# Nanobody substitutions against a transposase IS200-like protein

The target is a transposase IS200-like domain-containing protein from a candidate division TA06 bacterium, possibly just one domain of it.

Target sequence: MKRPRPPHIYVDNADYFLTMATYEHHSLFDTDEKKWLLKTALDHAVNTSGYFLHGWVILCSHLHVLIRITLGATLPGFVSRITGKSGIELNKLDGKPGRRVWYQYWDRCVRNESDFYVRLNYIHQNCVKHGYVDDMSLYLFSSYREYVERHGQKWVDECFRMYPVVDFAPEEGLE

Starting nanobody, numbered sequentially rather than by an antibody scheme: QVQLVESGGGLVQPGRSLRLSCAASGYTLGYYPIAWYRQAPGKQRELVASILGRGSTYYADSVKGRFTISRDNGKNTVYLQMNSLKPEDTAVYYCNVGAQGYWGQGTQVTVSS

The predicted pose of the binder on its target:
């Protein structure tokens, strides 16, 4: 089995890339209603923590977020709010009390501007990478459309040109 | 808590200039995405200008060549320099940061004889 998760020393007031995966990679969030249920749990956790949500994508078996955290020690509690709320509500919706919904999460401190935008672009392209859609604008469950609306298509296109998406280490995420 | 405060609006004659400011508190602007919007009475809010990271800028066609967006990270402030103002530029101007769309109350710009 994989080695235990190492202890983290979290950096306060920093950007983090977070990946959360369902148990055994089951496609549990497989309808629009379920994906919005998870988005609601994410938004609640963001509002409660005072974190700043920069980017997000929700897929059937995992979630990626780019967040600014305030106190680093609060990150595990932030994750627990999402997994707790979404797990209970999903199981109620499916009529499966006690089902294990979530497996584990991984986090990475974002080091600089390039790292931030590469990860933001990765988040937005993830639905295409996993074959959900051929065009990022067609996927409702990501922050892509919010960036197009707020900054314009030319801004988004230049962001992808300047900060091309790269693959991240396999043991840190599902891809 | 994140706050955005727009200022620098006013009543000006056509052809004049104004410089709008957006002061941010509760987080550091850094390299985050920033944009200016405007909303005229009875119209939808429209994107005016945006900045990508620390350098690249983008403008609506209606303002290109007349308006300049910039940021001063030392003052944690974003600016919109508006030259050659036209009556069509009359609107409330808002700045916006990030995916969640933090908005201020806006600043009124009125271009009229």
């Amino acid at each position: 089995m994989k080695r235990p998760r190492p202890p983290h020393i979290y950096v306060d007031n920093a950007d983090y890339f977070l990946t959360m995966a369902t148990y055994e990679h089951h496609s549990l969030f497989d309808t629009d209603e379920k994906k919005w249920l998870l988005k609601t749990a994410l938004d609640h956790a963001v509002n409660t923590s005072g974190y700043f949500l920069h980017g997000w994508v929700i897929l059937c078996s995992h979630l990626h977020v780019l967040i600014r955290i305030t106190l680093g020690a609060t990150l595990p509690g932030f994750v627990s709010r999402i997994t707790g709320k979404s797990g209970i509500e999903l199981n109620k919706l499916d009529g499966k009390p006690g089902r294990r919904v979530w497996y584990q999460y991984w986090d990475r401190c974002v080091r600089n501007e390039s790292d931030f935008y590469v990860r933001l672009n990765y988040i937005h392209q993830n639905c295409v990478k996993h074959g959900y859609v051929d065009d990022m604008s067609l996927y409702l469950f990501s922050s892509y459309r919010e960036y197009v609306e707020r900054h314009g298509q030319k801004w988004v296109d230049e962001c992808f040109r300047m900060y091309p998406v790269v693959d991240f280490a396999p043991e840190e995420g599902l891809e | 808590q994140v706050q955005l405060v727009e200022s620098g609006g006013g009543l000006v004659q056509p052809g004049r200039s104004l410089r709008l400011s957006c002061a941010a508190s509760g987080y550091t602007l850094g390299y985050y995405p920033i944009a200016w919007y405007r909303q005229a009475p009875g119209k939808q809010r429209e994107l005016v200008a945006s900045i990508l990271g620390r350098g690249s800028t983008y403008y609506a066609d209606s303002v290109k060549g007349r308006f300049t967006i910039s940021r001063d990270n030392g003052k944690n402030t974003v600016y919109l320099q508006m030259n050659s103002l036209k009556p069509e530029d009359t609107a409330v101007y808002y700045c916006n940061v990030g995916a969640q769309g933090y908005w201020g109350q806006g600043t009124q710009v009125t271009v009229s004889s």

Every structure and outcome here comes from computation, and none has been measured by experiment.

## Design 1

Binder Leu52, in CDR2, packs against target Tyr117, Trp155, Glu158 and Cys159. Does Leu52 to Met impair predicted binding?

Prediction: No, binding is left essentially intact. Met keeps those partners and reaches target Tyr163, though binder Ser50 and Ile51 lose hydrogen bonds. This largely hydrophobic patch seems to accept either side chain. The starting nanobody remains the parent sequence.

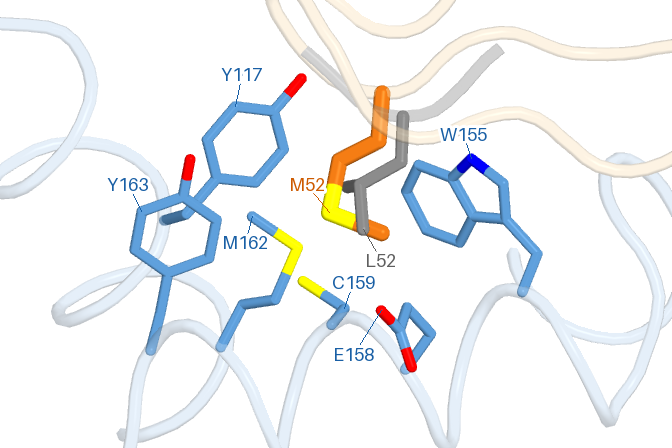
Leu52 to Met near target Tyr117, Trp155 and Tyr163, with the old side chain gray, the new one orange and target residues blue. Only one of the repeated predictions is pictured each time, with dashes for its possible hydrogen bonds; the text goes by what most predictions agree on, which may be fewer bonds.

## Design 2

Binder Ser56 in CDR2 grazes target Glu158 and Met162, while Asn96 in CDR3 grazes target Arg150. In which direction do Ser56 to Asn and Asn96 to Ser push modelled binding?

Prediction: Upward, and this becomes the parent sequence. Asn56 packs against target Met162, Ser96 stays peripheral, and binder Trp103 meets target Arg150. Asparagine's longer reach may help, but neither substitution is tested alone.

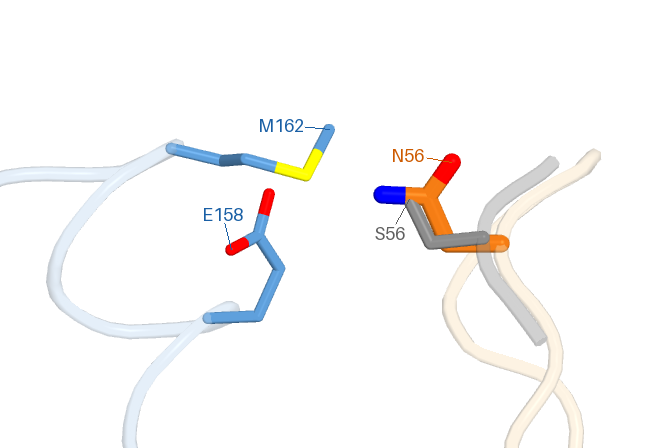
Ser56 to Asn beside target Glu158 and Met162.

## Design 3

In CDR2, binder Leu52 sits in the patch around target Trp155, and Tyr58 lies against target Lys154, Trp155 and Glu158. What is the expected binding outcome of Leu52 to Ile with Tyr58 to Arg?

Prediction: Probably diminished binding, so neither is kept. Ile52 adds target Met162, but Arg58 loses Glu158, and binder Ser50 leaves target His151. Branching at position 52, or a positive charge beside target Lys154, could be responsible.

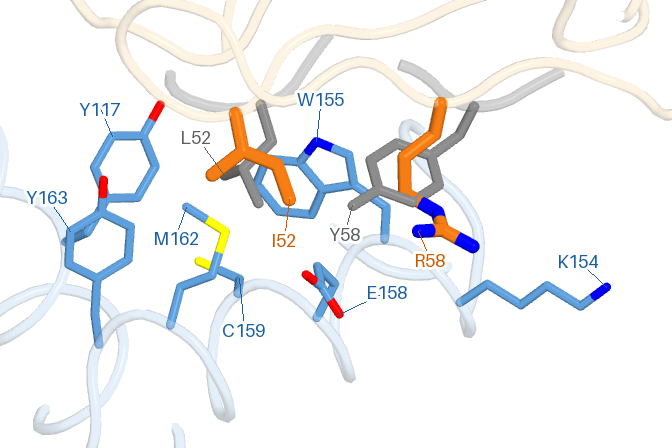
Leu52 to Ile and Tyr58 to Arg around target Lys154, Trp155 and Glu158.

## Design 4

Binder Tyr58 covers target Lys154, Trp155 and Glu158. Explain whether the Tyr58 to Val variant gains or loses predicted affinity compared with the parent sequence.

Prediction: Neither; affinity is roughly conserved. Val gives up target Glu158 but still packs against Lys154 and Trp155, so a small hydrophobic group seems sufficient. The parent sequence keeps Tyr.

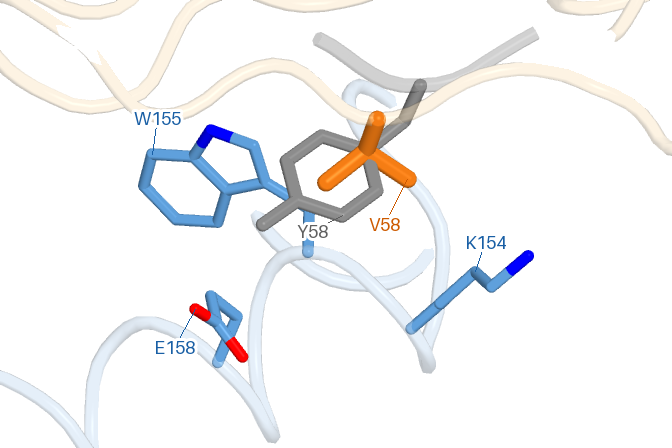
Tyr58 to Val beside target Lys154, Trp155 and Glu158.

## Design 5

In CDR1, binder Tyr31 hydrogen-bonds to target Asp15 and packs against Asn112, Glu113, Phe116 and Tyr117, with its backbone also bonding to Tyr117. Binder Ala35 only brushes target Arg150 and His151. If we make Tyr31 to Lys and Ala35 to Thr, do we lose predicted affinity?

Prediction: Yes, affinity falls sharply, and the pair is dropped. The nanobody can no longer be placed reliably on the target. A flexible, charged lysine may be a poor replacement for a broad ring, although Thr35 could contribute.

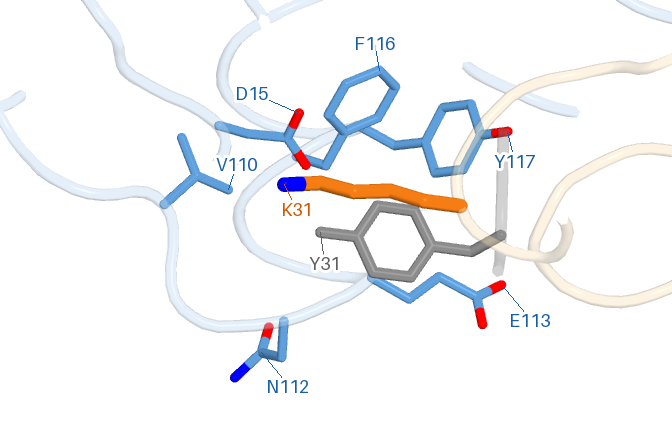
Tyr31 to Lys, overlaid on the parent sequence's pose, near target Asp15, Glu113 and Phe116.

## Design 6

Binder Tyr32 in CDR1 hydrogen-bonds to target Asp15 and rests against Asp15, His54 and Phe116. Would Tyr32 to Arg be a step backward for modelled binding?

Prediction: No, more like standing still, and Tyr stays. Arg forms a salt bridge with target Asp15 and keeps Phe116, while binder Tyr31 loses its bond to Asp15. One polar interaction may simply replace others.

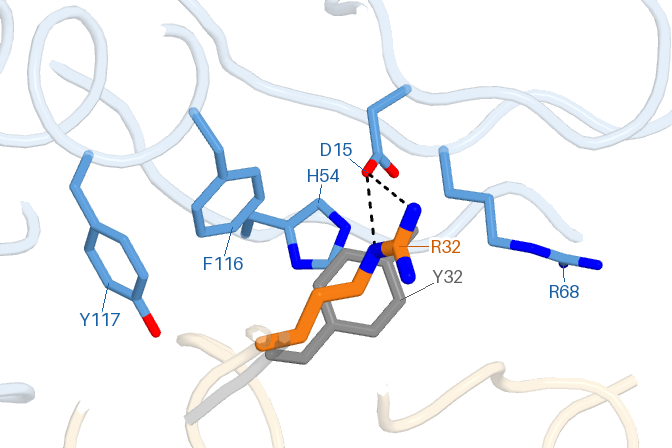
Tyr32 to Arg among target Asp15, His54 and Phe116.

## Design 7

Binder Tyr32 again starts against target Asp15, His54 and Phe116. Does Tyr32 to Ser impair predicted binding?

Prediction: No, binding is about the same, and the parent sequence stands. Ser makes only glancing contact, while the backbone of binder Thr28 bonds to target Arg68. Since both Arg and Ser are tolerated, this ring appears dispensable.

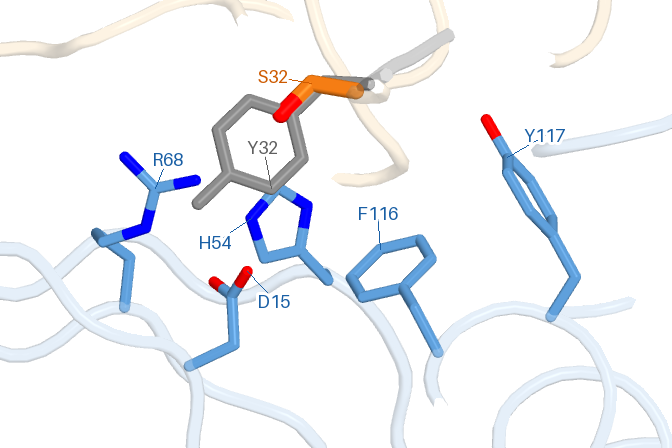
Tyr32 to Ser near target Asp15, His54 and Arg68.

## Design 8

Binder Ala99 in CDR3 touches target Glu146 and Tyr147, and its backbone hydrogen-bonds to Arg150. In which direction does Ala99 to Leu push modelled binding?

Prediction: Upward, giving a new parent sequence. Leu keeps the backbone bond and packs between target His54 and Tyr147. It probably fills space between a strand and a helix that alanine leaves open, outweighing the loss of binder Trp103's contact with target Arg150 and binder Tyr37's bond to target Glu149.

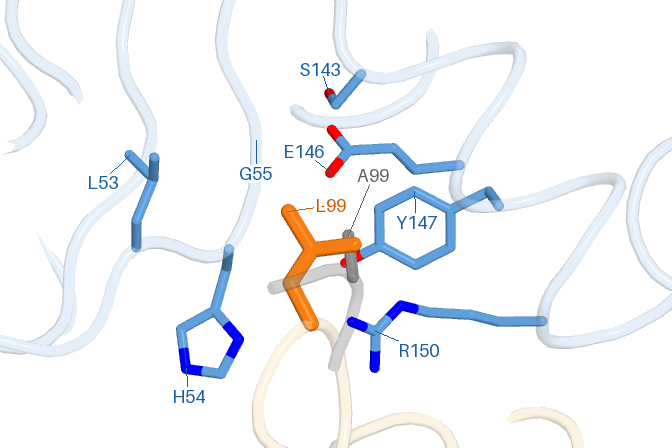
Ala99 to Leu among target His54, Glu146, Tyr147 and Arg150.

## Design 9

Binder Ile34 in CDR1 only skims target His151, as Ser96 in CDR3 does target Arg150. What is the expected binding outcome of Ile34 to Ala with Ser96 to Asn?

Prediction: Probably improved binding, and both enter the parent sequence, restoring the original Asn96. Neither residue gains contact, but hydrogen bonds appear from binder Tyr37 to target Glu149's backbone, binder Asn56 to target Glu158, and binder Gly98's backbone to target Arg150. The effect looks indirect, perhaps through loop positioning, and cannot be assigned to either substitution.

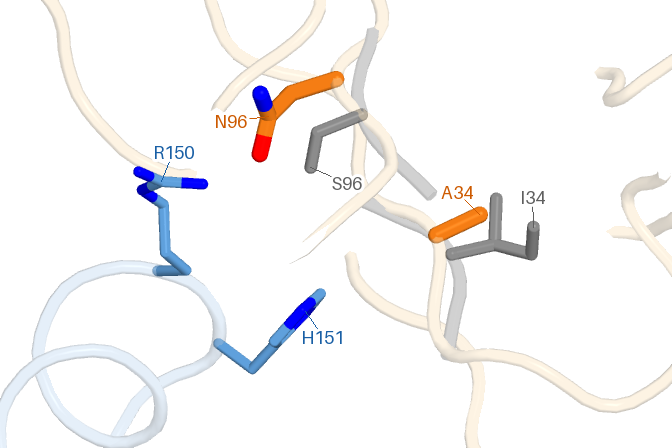
Ile34 to Ala and Ser96 to Asn near target Arg150 and His151.

## Design 10

Binder Ala34 lies just off target His151. Binder Arg54 in CDR2 packs against target Glu113 and bonds to it through the backbone. Explain whether Ala34 to Lys with Arg54 to Lys gains or loses predicted affinity.

Prediction: It loses a great deal and is set aside. Lys54 keeps only the backbone bond, Lys34 stays peripheral, and binder Tyr37 and Ser50 lose packing on target Arg150 and His151, respectively. Position 34 usually points into a nanobody's core, where a charge could distort the fold, though Lys54 may share the blame.

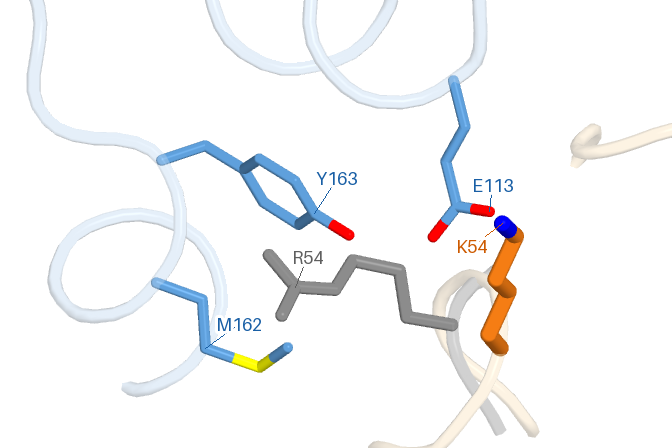
Arg54 to Lys near target Glu113, Met162 and Tyr163.

## Design 11

Binder Leu52 contacts target Tyr117, Trp155, Glu158 and Cys159, while Asn56 bonds to target Glu158 and touches Met162. If we make Leu52 to His and Asn56 to Tyr, do we lose modelled affinity?

Prediction: Yes, affinity drops steeply, so neither is kept. His52 trades target Glu158 and Cys159 for Met162, Tyr56 packs against Glu158 without a hydrogen bond, and binder Ile51 loses its backbone bond to target Trp155. A polar ring may suit this patch less well than Leu or Met, or the bulky Tyr56 may crowd it.

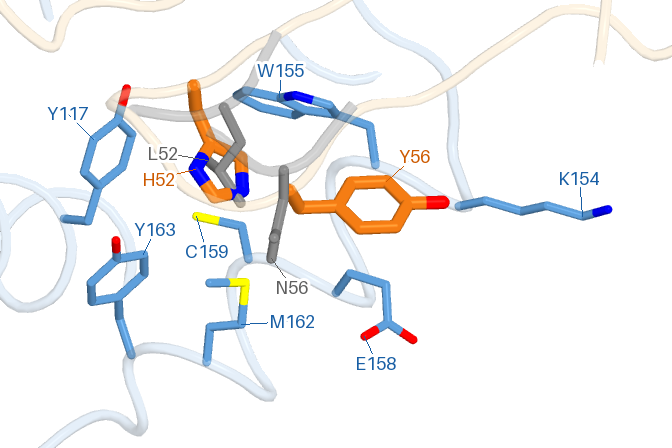
Leu52 to His and Asn56 to Tyr around target Trp155, Glu158 and Met162.

## Design 12

Binder Gly26 in CDR1 brushes target Phe52, and Gln100 in CDR3 loosely borders target Phe52, Leu53 and Arg150, among others. Would Gly26 to Val with Gln100 to Leu be a step backward for predicted binding?

Prediction: Yes, binding worsens greatly, and the pair is discarded. Neither new residue holds a lasting contact. Binder Leu99 leaves target Leu53 and Ser143, and binder Gly98 loses its bond to target Arg150. Either substitution might reshape a loop and unseat CDR3.

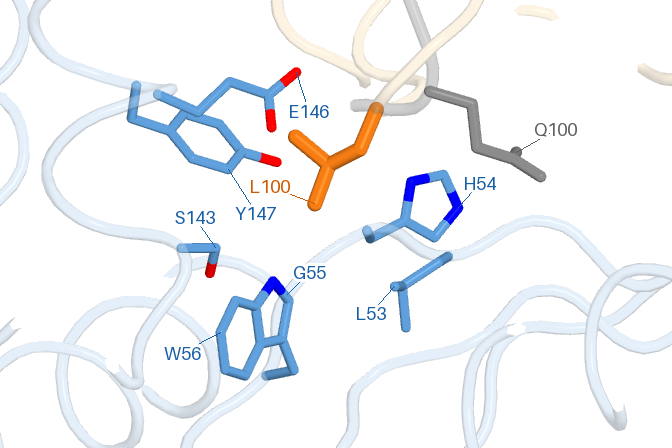
Gln100 to Leu near target Leu53, His54 and Tyr147.

## Design 13

Binder Tyr31 bonds to target Asp15 and packs against Asn112, Glu113 and Phe116. In CDR3, Gly98's backbone bonds to target Arg150. Does Tyr31 to Phe with Gly98 to Tyr impair modelled binding?

Prediction: No, binding holds about level, and the parent sequence is unchanged. Phe31 keeps the packing without the Asp15 bond. Tyr98 retains the backbone bond, packs against target Phe52 and His54, and bonds to Leu53's backbone. The hydroxyl at position 31 seems optional, unless Tyr98 masks its loss.

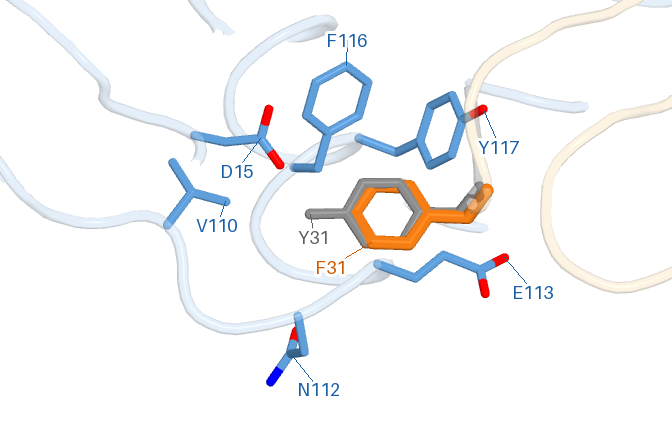
Tyr31 to Phe beside target Asp15, Asn112, Glu113 and Phe116.

## Design 14

The backbone of binder Gly53, in CDR2, hydrogen-bonds to target Tyr117. In which direction does Gly53 to Ser push predicted binding?

Prediction: Downward, so Gly stays. Ser bonds to target Glu113, but the Tyr117 bond disappears. Glycine may permit a backbone shape or close approach that even a small side chain hinders.

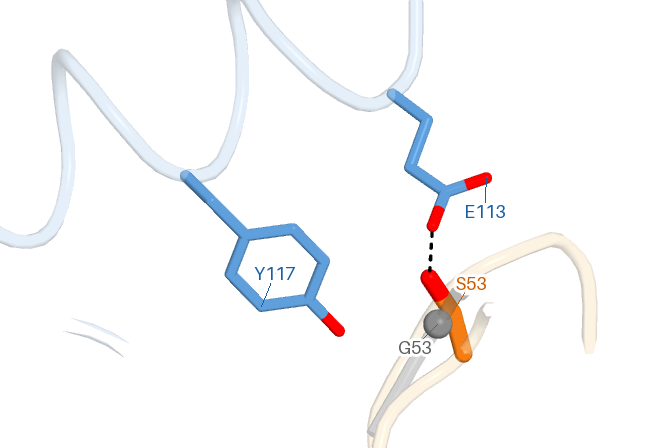
Gly53 to Ser near target Glu113 and Tyr117.

## Design 15

Binder Arg54 packs against target Glu113 and bonds to it through the backbone, while Tyr58 covers target Lys154 and Trp155. What is the expected binding outcome of Arg54 to Phe with Tyr58 to Gly?

Prediction: Probably diminished binding, and neither is carried forward. Phe54 still touches Glu113 but loses the bond, and Gly58 has no stable contact. Removing a positive charge near glutamate could cost affinity, as could losing the packing that Val58 preserves.

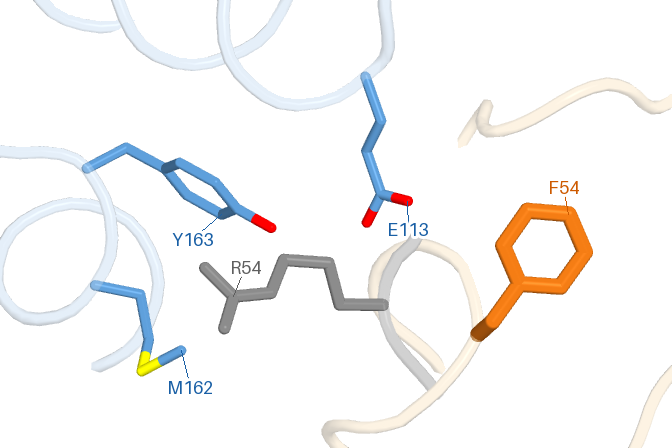
Arg54 to Phe near target Glu113, Met162 and Tyr163.

## Design 16

Binder Tyr31 lies against target Asn112, Glu113 and Phe116 and bonds to Asp15. Explain whether the Tyr31 to Leu variant gains or loses predicted affinity.

Prediction: It loses heavily, with no dependable binding arrangement, so Tyr stays. This substitution isolates position 31. Alongside the Lys and Phe designs, it suggests that the site needs a flat aromatic ring and that hydrophobicity alone is insufficient.

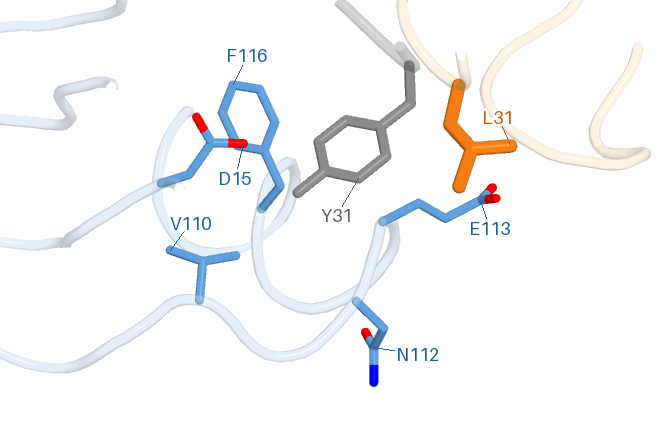
Tyr31 to Leu near target Asp15, Glu113 and Phe116.

## Design 17

Binder Tyr32 bonds to target Asp15 and Arg68 and also contacts His54 and Phe116, while Ala34 skims target His151. If we make Tyr32 to Thr and Ala34 to Leu, do we lose modelled affinity?

Prediction: Yes, affinity falls, and the pair is dropped. Thr32 keeps only His54 and Phe116, and Leu34 stays peripheral. The bonds from binder Tyr37 and Asn56 to target Glu149 and Glu158, gained in design 9, vanish. Since an earlier parent sequence tolerates Ser32, bulk at position 34 is the likelier cause, though unproven.

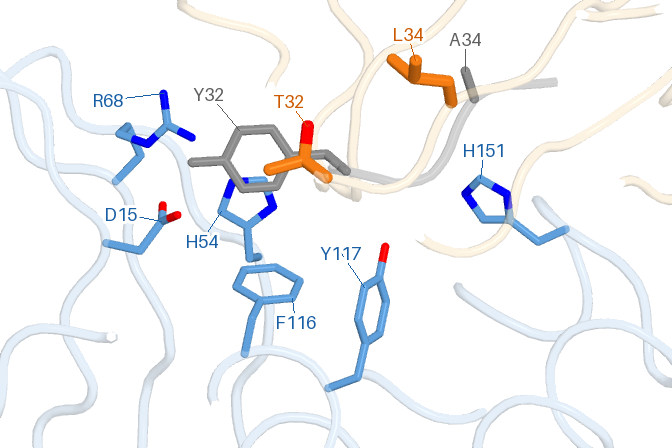
Tyr32 to Thr and Ala34 to Leu near target Asp15, Arg68, Phe116 and His151.

## What this target wants from a binder

Design 9 is the best overall, with a confidently modelled interface and far better predicted binding than the start. It carries Ile34 to Ala, Ser56 to Asn and Ala99 to Leu.

Final sequence: QVQLVESGGGLVQPGRSLRLSCAASGYTLGYYPAAWYRQAPGKQRELVASILGRGNTYYADSVKGRFTISRDNGKNTVYLQMNSLKPEDTAVYYCNVGLQGYWGQGTQVTVSS

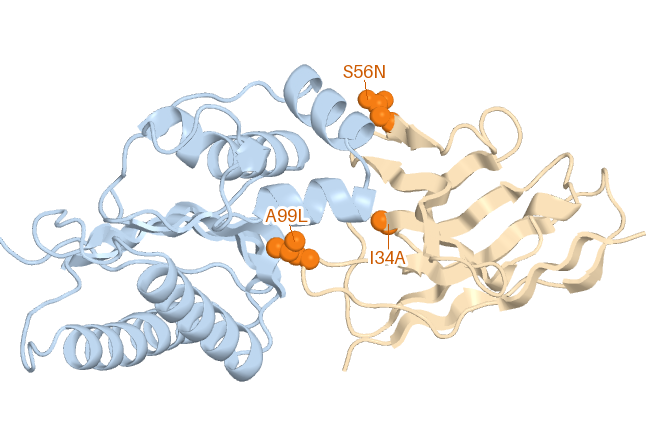
The final complex, with the target pale blue, the binder pale orange and side chains that differ from the start as orange spheres.

The predictions favor an aromatic ring at binder position 31 against target Phe116, Leu or Met at 52 against target Tyr117 and Trp155, and Leu at 99 between target His54 and Tyr147. They also favor Gly53 and, on evidence from paired substitutions only, Ala34, Arg54 and Asn56. Binder Tyr37 and Ser50, never varied, hold target Arg150 and His151. Positions 32 and 58 are more forgiving, accepting Arg or Ser and Val, respectively.

The predictions argue against removing the ring at 31 or adding a side chain at 53. Less certainly, they disfavor bulk or charge at 34, Ile or His at 52, Arg or Gly at 58, and Val26 combined with Leu100.